# Editing a nanobody against a transport-associated domain protein

The nanobody covers a surface made of two helices, a neighbouring strand and the loop leading into that strand. This surface belongs to a transport-associated domain protein from Pirellulaceae, and the sequence shown may be just one domain of it.

Target sequence: MKDSIESRLRASLQRLGFSEIEVSSDDDGHVQLSGTVNNSSDRTSVLTIARTTPGVKRIANQVNVLS

Starting nanobody (VHH): QVQLQESGGGLVQAGGSLRLSCAASGSISNYDAMGWYRQAPGKEREFVAGITIGGSTLYADSVKGRFTISRDNAKNTVYLQMNSLKPEDTAVYYCAVQRLVPVRGGGSIYDIYYYWGQGTQVTVSS

Here is the predicted structure of the unmutated complex.
């Protein structure tokens, strides 16, 4: 049984301290990220984690920065 | 269009070092990252290290502390310094440019495209 893109990305985000970011992904590798972070550096980190996850082909980075 | 040429691979004893280079020709955008992936026989290609135009770096856990990625923006060239090499590092190393292309009308939506080099063999003997 293979892990889904969604499952792997969610696990990576949790391990790196972004457990409140919501992840959804379809079968074609189209990923949507949503939620909030405290600064723009964290928003960039979330994008970097997603873009390096195997199988991801499109990212909607809808994470907002609180400030 | 981006073309990539790797160099620097070879045979080295465990504990040794190698430095890989990857020169990119063509246009590089602010949304591009350059990096290295590797594939050992019978295994899936895995991410090794990457660097953005802005200088942010990311490493696979298995190489953190031993490998260093750097870049020369004037030459559009990225380097991977590999220290403390182990037999488990044996693989074909591929240079890649990962390009995020904004989807028209999509706000923060990006398509991901890869441009790959031909690969260079790194063999670490025990």
């Amino acid at each position: 049984m293979k892990d889904s893109i969604e499952s792997r990305l969610r696990a990576s985000l949790q391990r790196l301290g972004f457990s409140e970011i919501e992840v959804s992904s379809d079968d074609d590798g189209h990923v949507q990220l949503s939620g909030t972070v405290n600064n723009s550096s964290d928003r960039t980190s979330v994008l970097t984690i997603a873009r390096t996850t195997p199988g991801v082909k499109r990212i909607a980075n809808q994470v907002n920065v609180l400030s | 269009q981006v073309q990539l040429q790797e160099s620097g691979g070879g045979l080295v004893q465990a504990g040794g070092s190698l430095r890989l280079s990857c020169a990119a020709s063509g246009s590089i955008s602010n949304y591009d990252a350059m990096g290295w992936y590797r594939q050992a026989p019978g295994k899936e290609r895995e991410f090794v290290a990457g660097i953005t135009i802005g200088g942010s770096t990311l490493y696979a856990d298995s190489v953190k502390g031993r490998f260093t990625i750097s870049r020369d923006n004037a030459k559009n060239t990225v380097y991977l310094q590999m220290n403390s090499l182990k037999p488990e590092d044996t693989a074909v190393y591929y240079c890649a440019v990962q390009r995020l292309v904004p989807v028209r009308g999509g706000g923060s939506i990006y398509d991901i495209y890869y441009y790959w080099g031909q690969g260079t063999q790194v063999t670490v003997s025990s």

All structures and outcomes here come from computer prediction, and none is measured in an experiment. Residues are numbered sequentially along each chain, without an antibody numbering scheme.

At the start, the binder's CDR1 and CDR3 loops meet the target's helical Arg51, and CDR3 also runs along the strand from Arg58 to Asn61. CDR2 and the framework touch the helices. Each round edits the binder and compares it with the baseline, the best design so far.

## Round 1

What happens with leucine in place of Ala33 in CDR1 and leucine in place of Ile112 in CDR3?

Result: The design ranks better, and both edits enter the baseline. Ala33 only grazes the target's Arg51, whereas the longer leucine packs against it, plausibly covering the nonpolar stem of the arginine. Leu112 gives up contact with the target's Ile59 but still rests on Arg51, Val56 and Lys57 and keeps the backbone hydrogen bond to Lys57. Either edit could supply the gain.

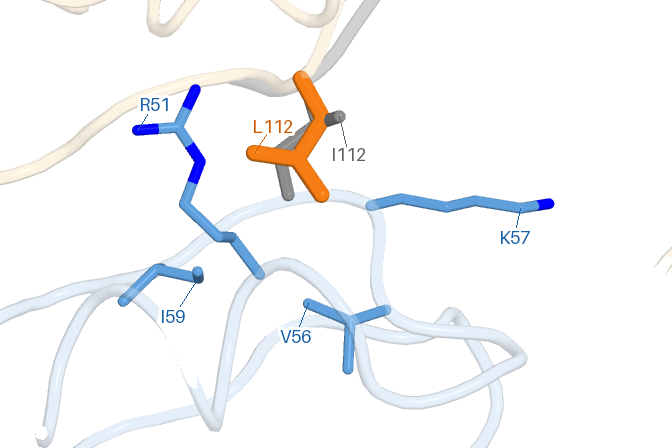
Leucine in place of Ile112 beside target Arg51, Val56, Lys57 and Ile59, with the old side chain gray, the new one orange and target residues blue. Only one of the repeated predictions is pictured each time, with dashes for its possible hydrogen bonds; some don't hold up in repeat predictions, and the text doesn't count them.

## Round 2

How does the design fare with alanine in place of Leu33 and glutamate in place of CDR3's Asp111?

Result: It ranks worse, so the baseline stays. Alanine again scarcely reaches the target's Arg51. Glu111 keeps the salt bridge to the target's Arg58 and adds packing there, but binder Val103 loses its contact with that arginine, and binder Leu58 leaves target Thr48. Thinner packing may explain the drop.

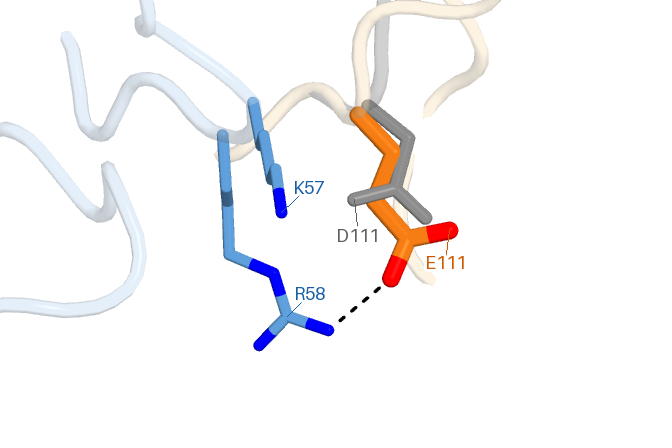
Glutamate in place of Asp111, with target Lys57 and Arg58.

## Round 3

What follows from phenylalanine in place of Tyr31 in CDR1 and threonine in place of Leu58 in CDR2?

Result: The modelled interaction gets far weaker, and neither edit is kept. Tyr31 hydrogen-bonds through its backbone to the target's Arg51, while Phe31 makes no consistent contact. The smaller Thr58 touches only Thr48 of the target, where leucine also covers Ile49 and Thr52. Binder Gln98 loses its backbone bond to Arg51, and Leu100 slips off target Leu47. This pair alone cannot show which edit is responsible.

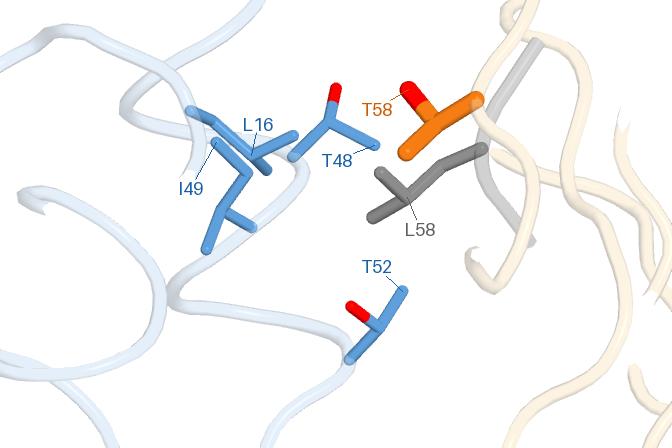
Threonine in place of Leu58, with target Leu16, Thr48, Ile49 and Thr52.

## Round 4

What about serine in place of Asp32 in CDR1, together with glutamate in place of Asp111?

Result: The variant underperforms in silico and is set aside. Both residues at position 32 merely brush the target's Arg51, although serine removes a negative charge near it. Glu111 again pairs with and packs on the target's Arg58 while binder Val103 loses contact. Glutamate is common to this drop and that of round 2, which makes it a suspect without isolating it.

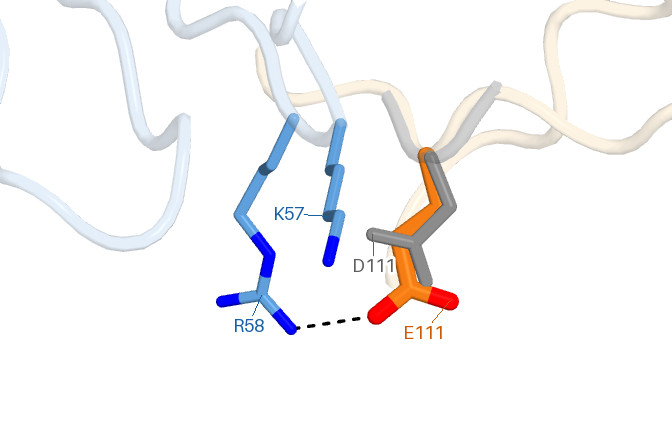
Target Lys57 and Arg58 beside glutamate in place of Asp111.

## Round 5

Within CDR3, what is the effect of tryptophan in place of Leu100 and threonine in place of Ser108?

Result: The pair is predicted to be very harmful and is dropped. Like leucine, Trp100 packs on the target's Leu47 and Arg51. Thr108 keeps the backbone pairing with target Asn61 and adds a hydrogen bond and packing there. These contacts do not explain the loss, though the bulky tryptophan ring might fit poorly.

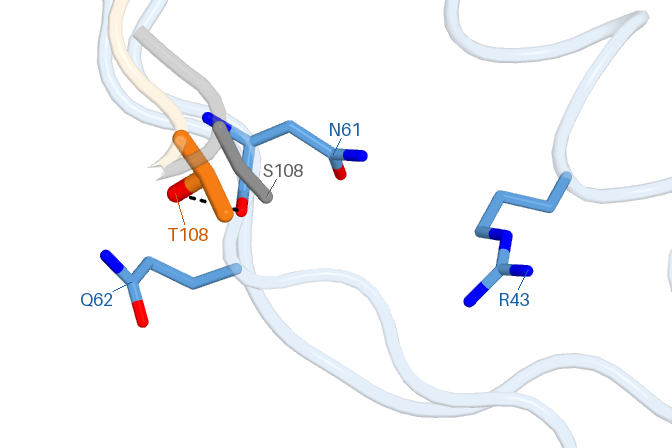
Threonine in place of Ser108, with target Arg43, Asn61 and Gln62.

## Round 6

What does leucine in place of the binder's Thr52, in CDR2, do alone?

Result: It is predicted to be harmless but brings no gain, so the baseline stands. Threonine has no regular target contact, and leucine only skims the target's Thr48 and Arg51. Binder Tyr31 and Gln98 lose their backbone bonds to Arg51, while Asp32 gains a salt bridge to it and Ser108 packs on target Asn61. These shifts may offset each other.

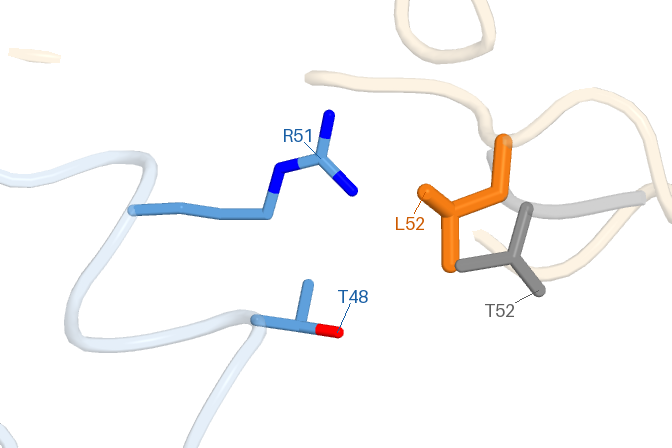
Leucine in place of binder Thr52, with target Thr48 and Arg51.

## Round 7

How do arginine in place of Gln98 and tryptophan in place of Ile109, both in CDR3, affect the design?

Result: It ranks far worse, and both are discarded. No reliable binding arrangement is predicted. In the baseline, Gln98 packs on the target's Arg51 and hydrogen-bonds to its side chain and backbone, while Ile109 lies on target Arg58 and Ala60. An arginine could repel Arg51, and tryptophan could crowd the strand, but their effects cannot be separated.

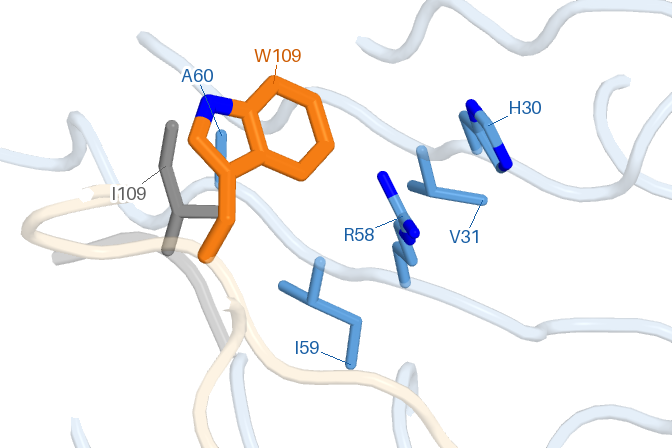
Tryptophan in place of Ile109, with target His30, Val31, Arg58, Ile59 and Ala60.

## Round 8

What happens when threonine in place of Leu58 is the only edit?

Result: This design outperforms the baseline in silico and replaces it. The binder's Thr58 keeps contact with target Thr48 and lets go of Ile49 and Thr52. Reduced packing does not explain a gain, though a small, partly polar side chain may sit more comfortably against this threonine-rich helix. The large drop in round 3 now points to Phe31, alone or in combination.

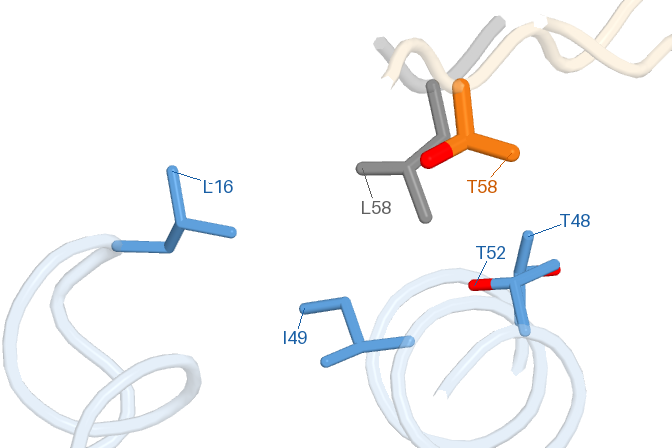
Target Leu16, Thr48, Ile49 and Thr52 around threonine in place of Leu58.

## Round 9

What comes of lysine in place of Arg99 and lysine in place of Tyr110, both in CDR3?

Result: They are expected to hurt badly and are not retained. The variant has no dependable modelled position on the target. In the baseline, Arg99 hardly touches target Arg51, and Tyr110 pairs backbone to backbone with target Ile59. Lysine could make that bond too, so the loss may involve loop shape or added positive charge near an already basic surface.

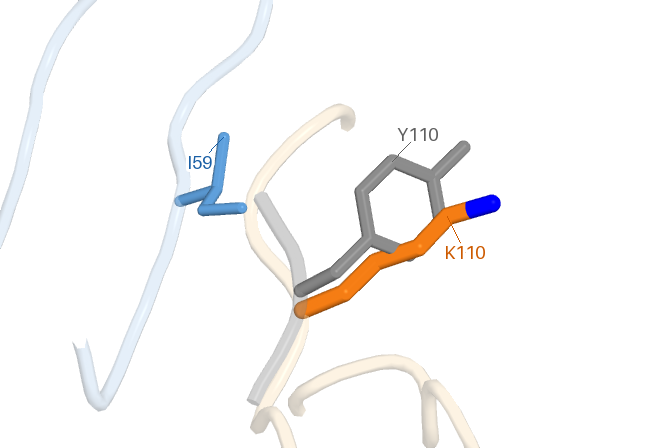
Lysine in place of Tyr110, with target Ile59.

## Round 10

How does the design respond to tyrosine in place of Ser108 and isoleucine in place of Leu112?

Result: Its rank is essentially unchanged, and the baseline stays. Tyr108 preserves the backbone pairing with target Asn61, packs on Ala60 and Gln62, and hydrogen-bonds to Gln62. Ile112 regains contact with target Ile59 and keeps the position's other contacts. A larger contact area need not improve the prediction.

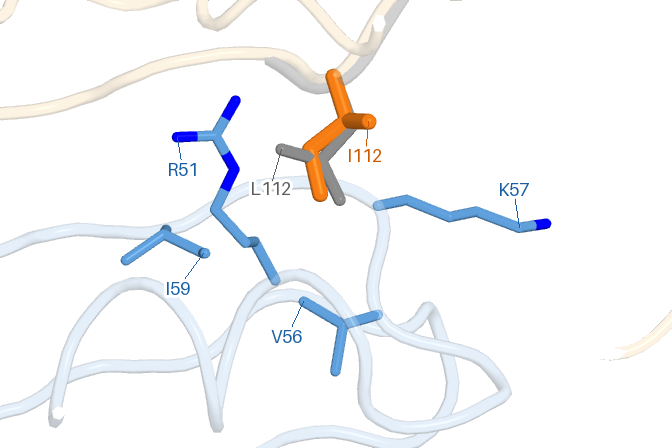
Isoleucine in place of Leu112, with target Arg51, Val56, Lys57 and Ile59.

## Round 11

What do threonine in place of Ser56 in CDR2 and tyrosine in place of Asp111 do?

Result: The design ranks about the same, and neither is adopted. With its extra methyl group, Thr56 packs on the target's Thr44, which serine only approaches. Tyr111 trades the salt bridge to target Arg58 for packing, and binder Val103 loses its contact there. The salt bridge therefore looks replaceable in this pairing, and the loss of Val103's contact alone seems insufficient to explain rounds 2 and 4.

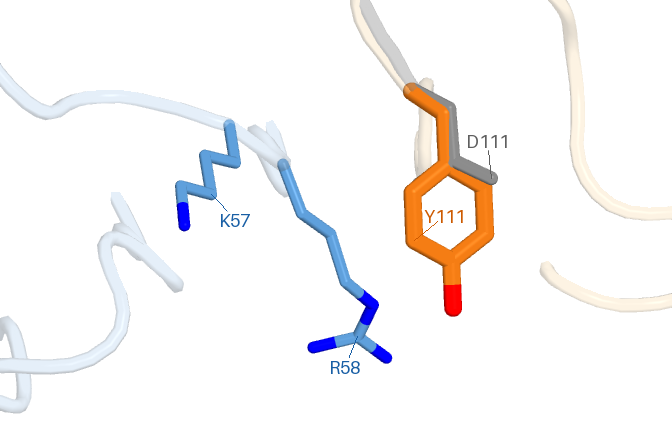
Tyrosine in place of Asp111, with target Lys57 and Arg58.

## Round 12

What is the effect of aspartate in place of Gln98 alone?

Result: The modelled interaction becomes much weaker, so glutamine stays. No convincing complex is predicted, even though a negative charge might seem to suit the target's Arg51. Aspartate is shorter and lacks the amide that can both donate and accept hydrogen bonds. Together with round 7, this suggests that glutamine's reach and bonding pattern matter more than charge.

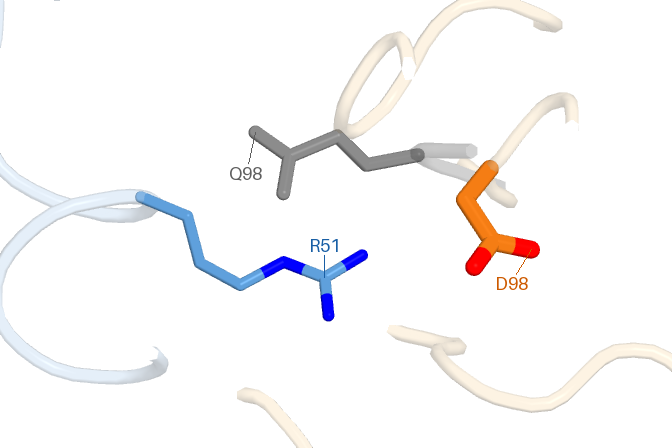
Aspartate in place of Gln98 near target Arg51, with the variant laid onto the earlier design's pose.

## Round 13

What happens with alanine in place of Tyr114 in CDR3?

Result: The edit is predicted to be very harmful and is left behind. The binder no longer finds a trustworthy pose. Tyr114 makes only glancing contact with the target's Arg51, too little to explain this. Its ring may instead support the shape of CDR3.

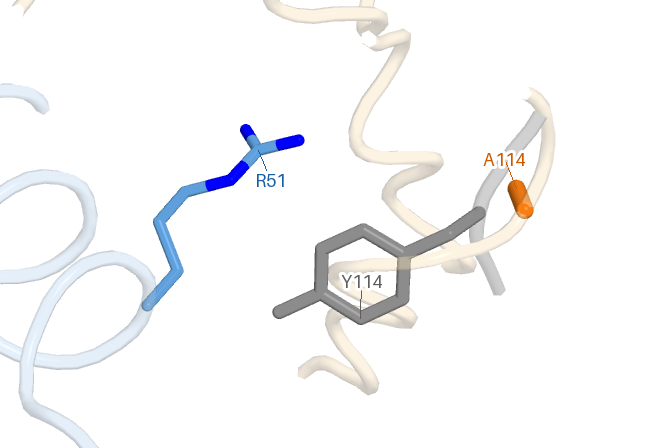
Alanine in place of Tyr114 near target Arg51, overlaid on the earlier design's pose.

## Round 14

How do threonine in place of Arg99 and proline in place of Tyr110 fare?

Result: The variant ranks far worse, leaving the baseline intact. Its placement on the target is uncertain. Proline has no backbone NH and restricts the chain, which could disrupt Tyr110's pairing with target Ile59. However, round 9 also fares badly without proline, and both rounds remove Arg99, which may matter despite its faint contact with target Arg51.

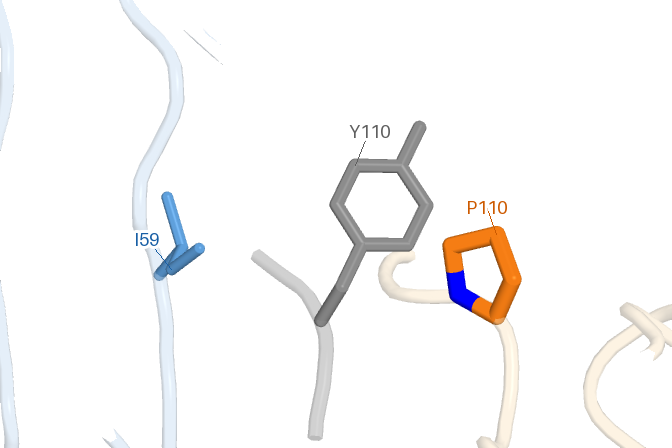
Proline in place of Tyr110 near target Ile59, with the variant placed on the earlier design's pose.

## Round 15

What follows from glycine in place of Tyr31 and leucine in place of the binder's Thr52?

Result: The design ranks better and becomes the baseline, carrying both edits. Gly31 keeps the backbone hydrogen bond to the target's Arg51, so that bond needs no tyrosine ring. Leu52 lightly touches target Thr44, Thr48 and Arg51, where threonine has no lasting contact. Leucine alone is neutral in round 6, which hints that glycine's flexibility helps, but the baselines differ and the edits may cooperate.

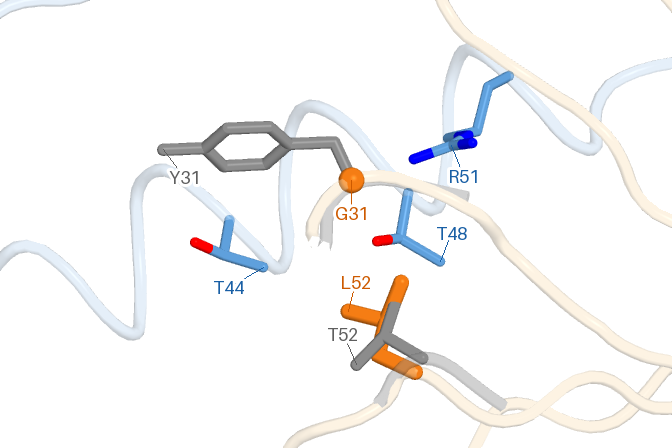
Glycine in place of Tyr31 and leucine in place of binder Thr52, with target Thr44, Thr48 and Arg51.

## Round 16

What about isoleucine in place of Gly31 and methionine in place of Leu100?

Result: The pair is expected to hurt and is not kept. Ile31 loses the backbone bond to target Arg51, while Met100 retains leucine's packing on Leu47 and Arg51. Binder Gln98 loses its backbone bond to Arg51, and Val103 leaves target Arg58. New contacts apparently fail to compensate: binder Asp32 forms a salt bridge with Arg51, Leu33 packs on it, and Tyr37 hydrogen-bonds to the backbone of target Thr52. As with Phe31, the pattern suggests that CDR1 shifts.

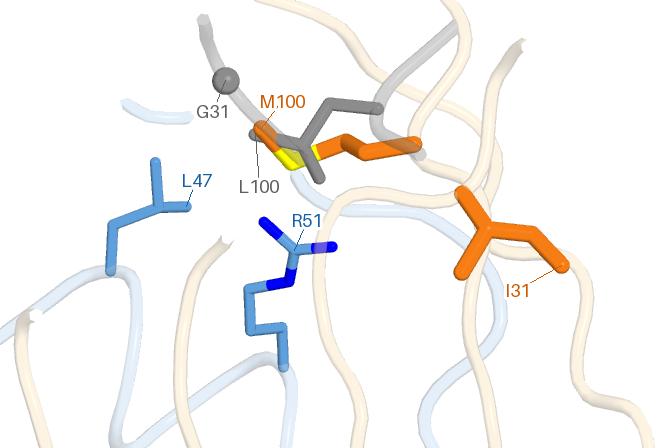
Methionine in place of Leu100 and isoleucine in place of Gly31, with target Leu47 and Arg51.

## Round 17

What do glutamate in place of Leu100 and isoleucine in place of Leu112 do?

Result: The variant underperforms by a wide margin in silico, and the baseline holds. Glu100 touches the target's Arg51 and gains a salt bridge to it, but abandons Leu47. Ile112 keeps its backbone bond and packing with target Lys57 while losing Arg51 and Val56. Since isoleucine is tolerated in round 10, the likelier cause is a charge placed beside the nonpolar Leu47.

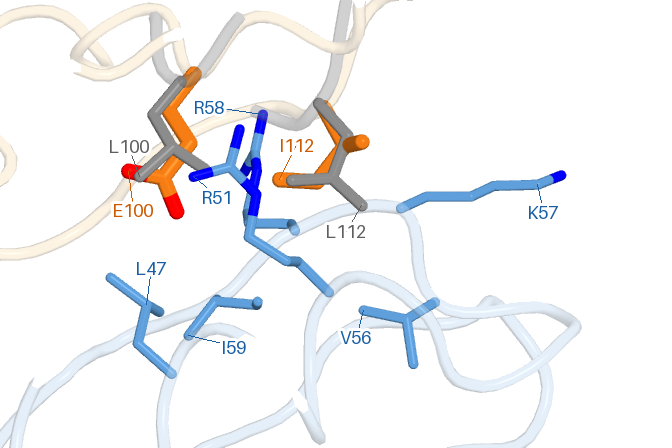
Isoleucine in place of Leu112 and glutamate in place of Leu100, with target Leu47, Arg51, Val56, Lys57, Arg58 and Ile59.

## Round 18

How does the design fare with proline in place of Asp32 and alanine in place of Ser108?

Result: It ranks far worse, and neither edit is carried forward. No credible pose emerges. Asp32 only skirts the target's Arg51, and alanine could in principle keep Ser108's backbone pairing with target Asn61. Proline may distort CDR1 next to Gly31, though the pair leaves the cause open.

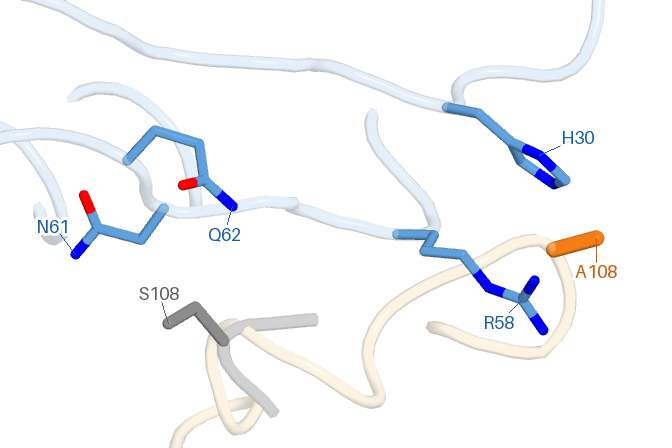
Alanine in place of Ser108 with target His30, Arg58, Asn61 and Gln62, superimposed on the earlier design's pose.

## The final design

The best design is that of round 15. It ranks far better than the start, and its interface is predicted with confidence. It differs from the start at Gly31, Leu33, Leu52, Thr58 and Leu112, although Leu33's packing on target Arg51 is no longer among the steady contacts.

Final sequence: QVQLQESGGGLVQAGGSLRLSCAASGSISNGDLMGWYRQAPGKEREFVAGILIGGSTTYADSVKGRFTISRDNAKNTVYLQMNSLKPEDTAVYYCAVQRLVPVRGGGSIYDLYYYWGQGTQVTVSS

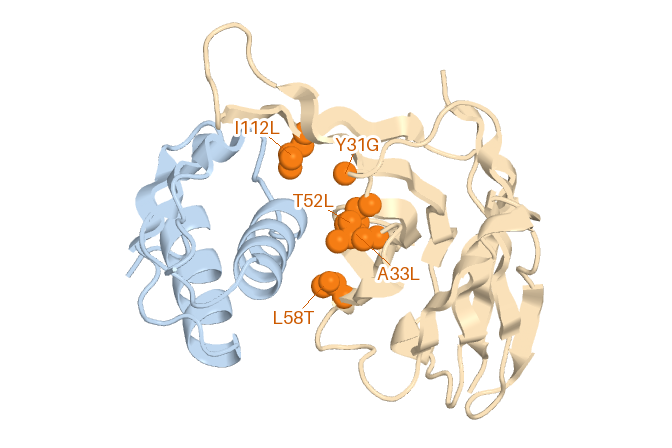
The whole final complex, with the target pale blue, the binder pale orange and the side chains that differ from the start as orange spheres.

## What this target wants from a binder

The predictions favor a binder built around the target's Arg51. They favor glutamine at binder position 98 for hydrogen bonding, and a residue at 31 that keeps its backbone bond, with glycine in the best design. At 100 they favor leucine, a medium nonpolar side chain spanning target Leu47 and Arg51.

Along the target's loop and strand, the favored arrangement pairs the backbones of binder residues 108, 110 and 112 with Asn61, Ile59 and Lys57. Binder Val103, Ile109 and Leu112 add nonpolar packing, and Asp111 meets Arg58, though tyrosine is tolerated there alongside Thr56. On the helices, threonine is preferred to leucine at binder position 58. Framework Phe47 on target Thr52 and Asp61 on target Arg15 persist but are untested.

The predictions argue most directly against aspartate at binder position 98 and alanine at 114. Paired edits also warn against arginine at 98 with tryptophan at 109, phenylalanine or isoleucine at 31, tryptophan or glutamate at 100, glutamate at 111, proline at 32, and replacing Arg99 and Tyr110 together. Overall, they favor preserving the fit of the loops over simply adding bulk or opposite charge.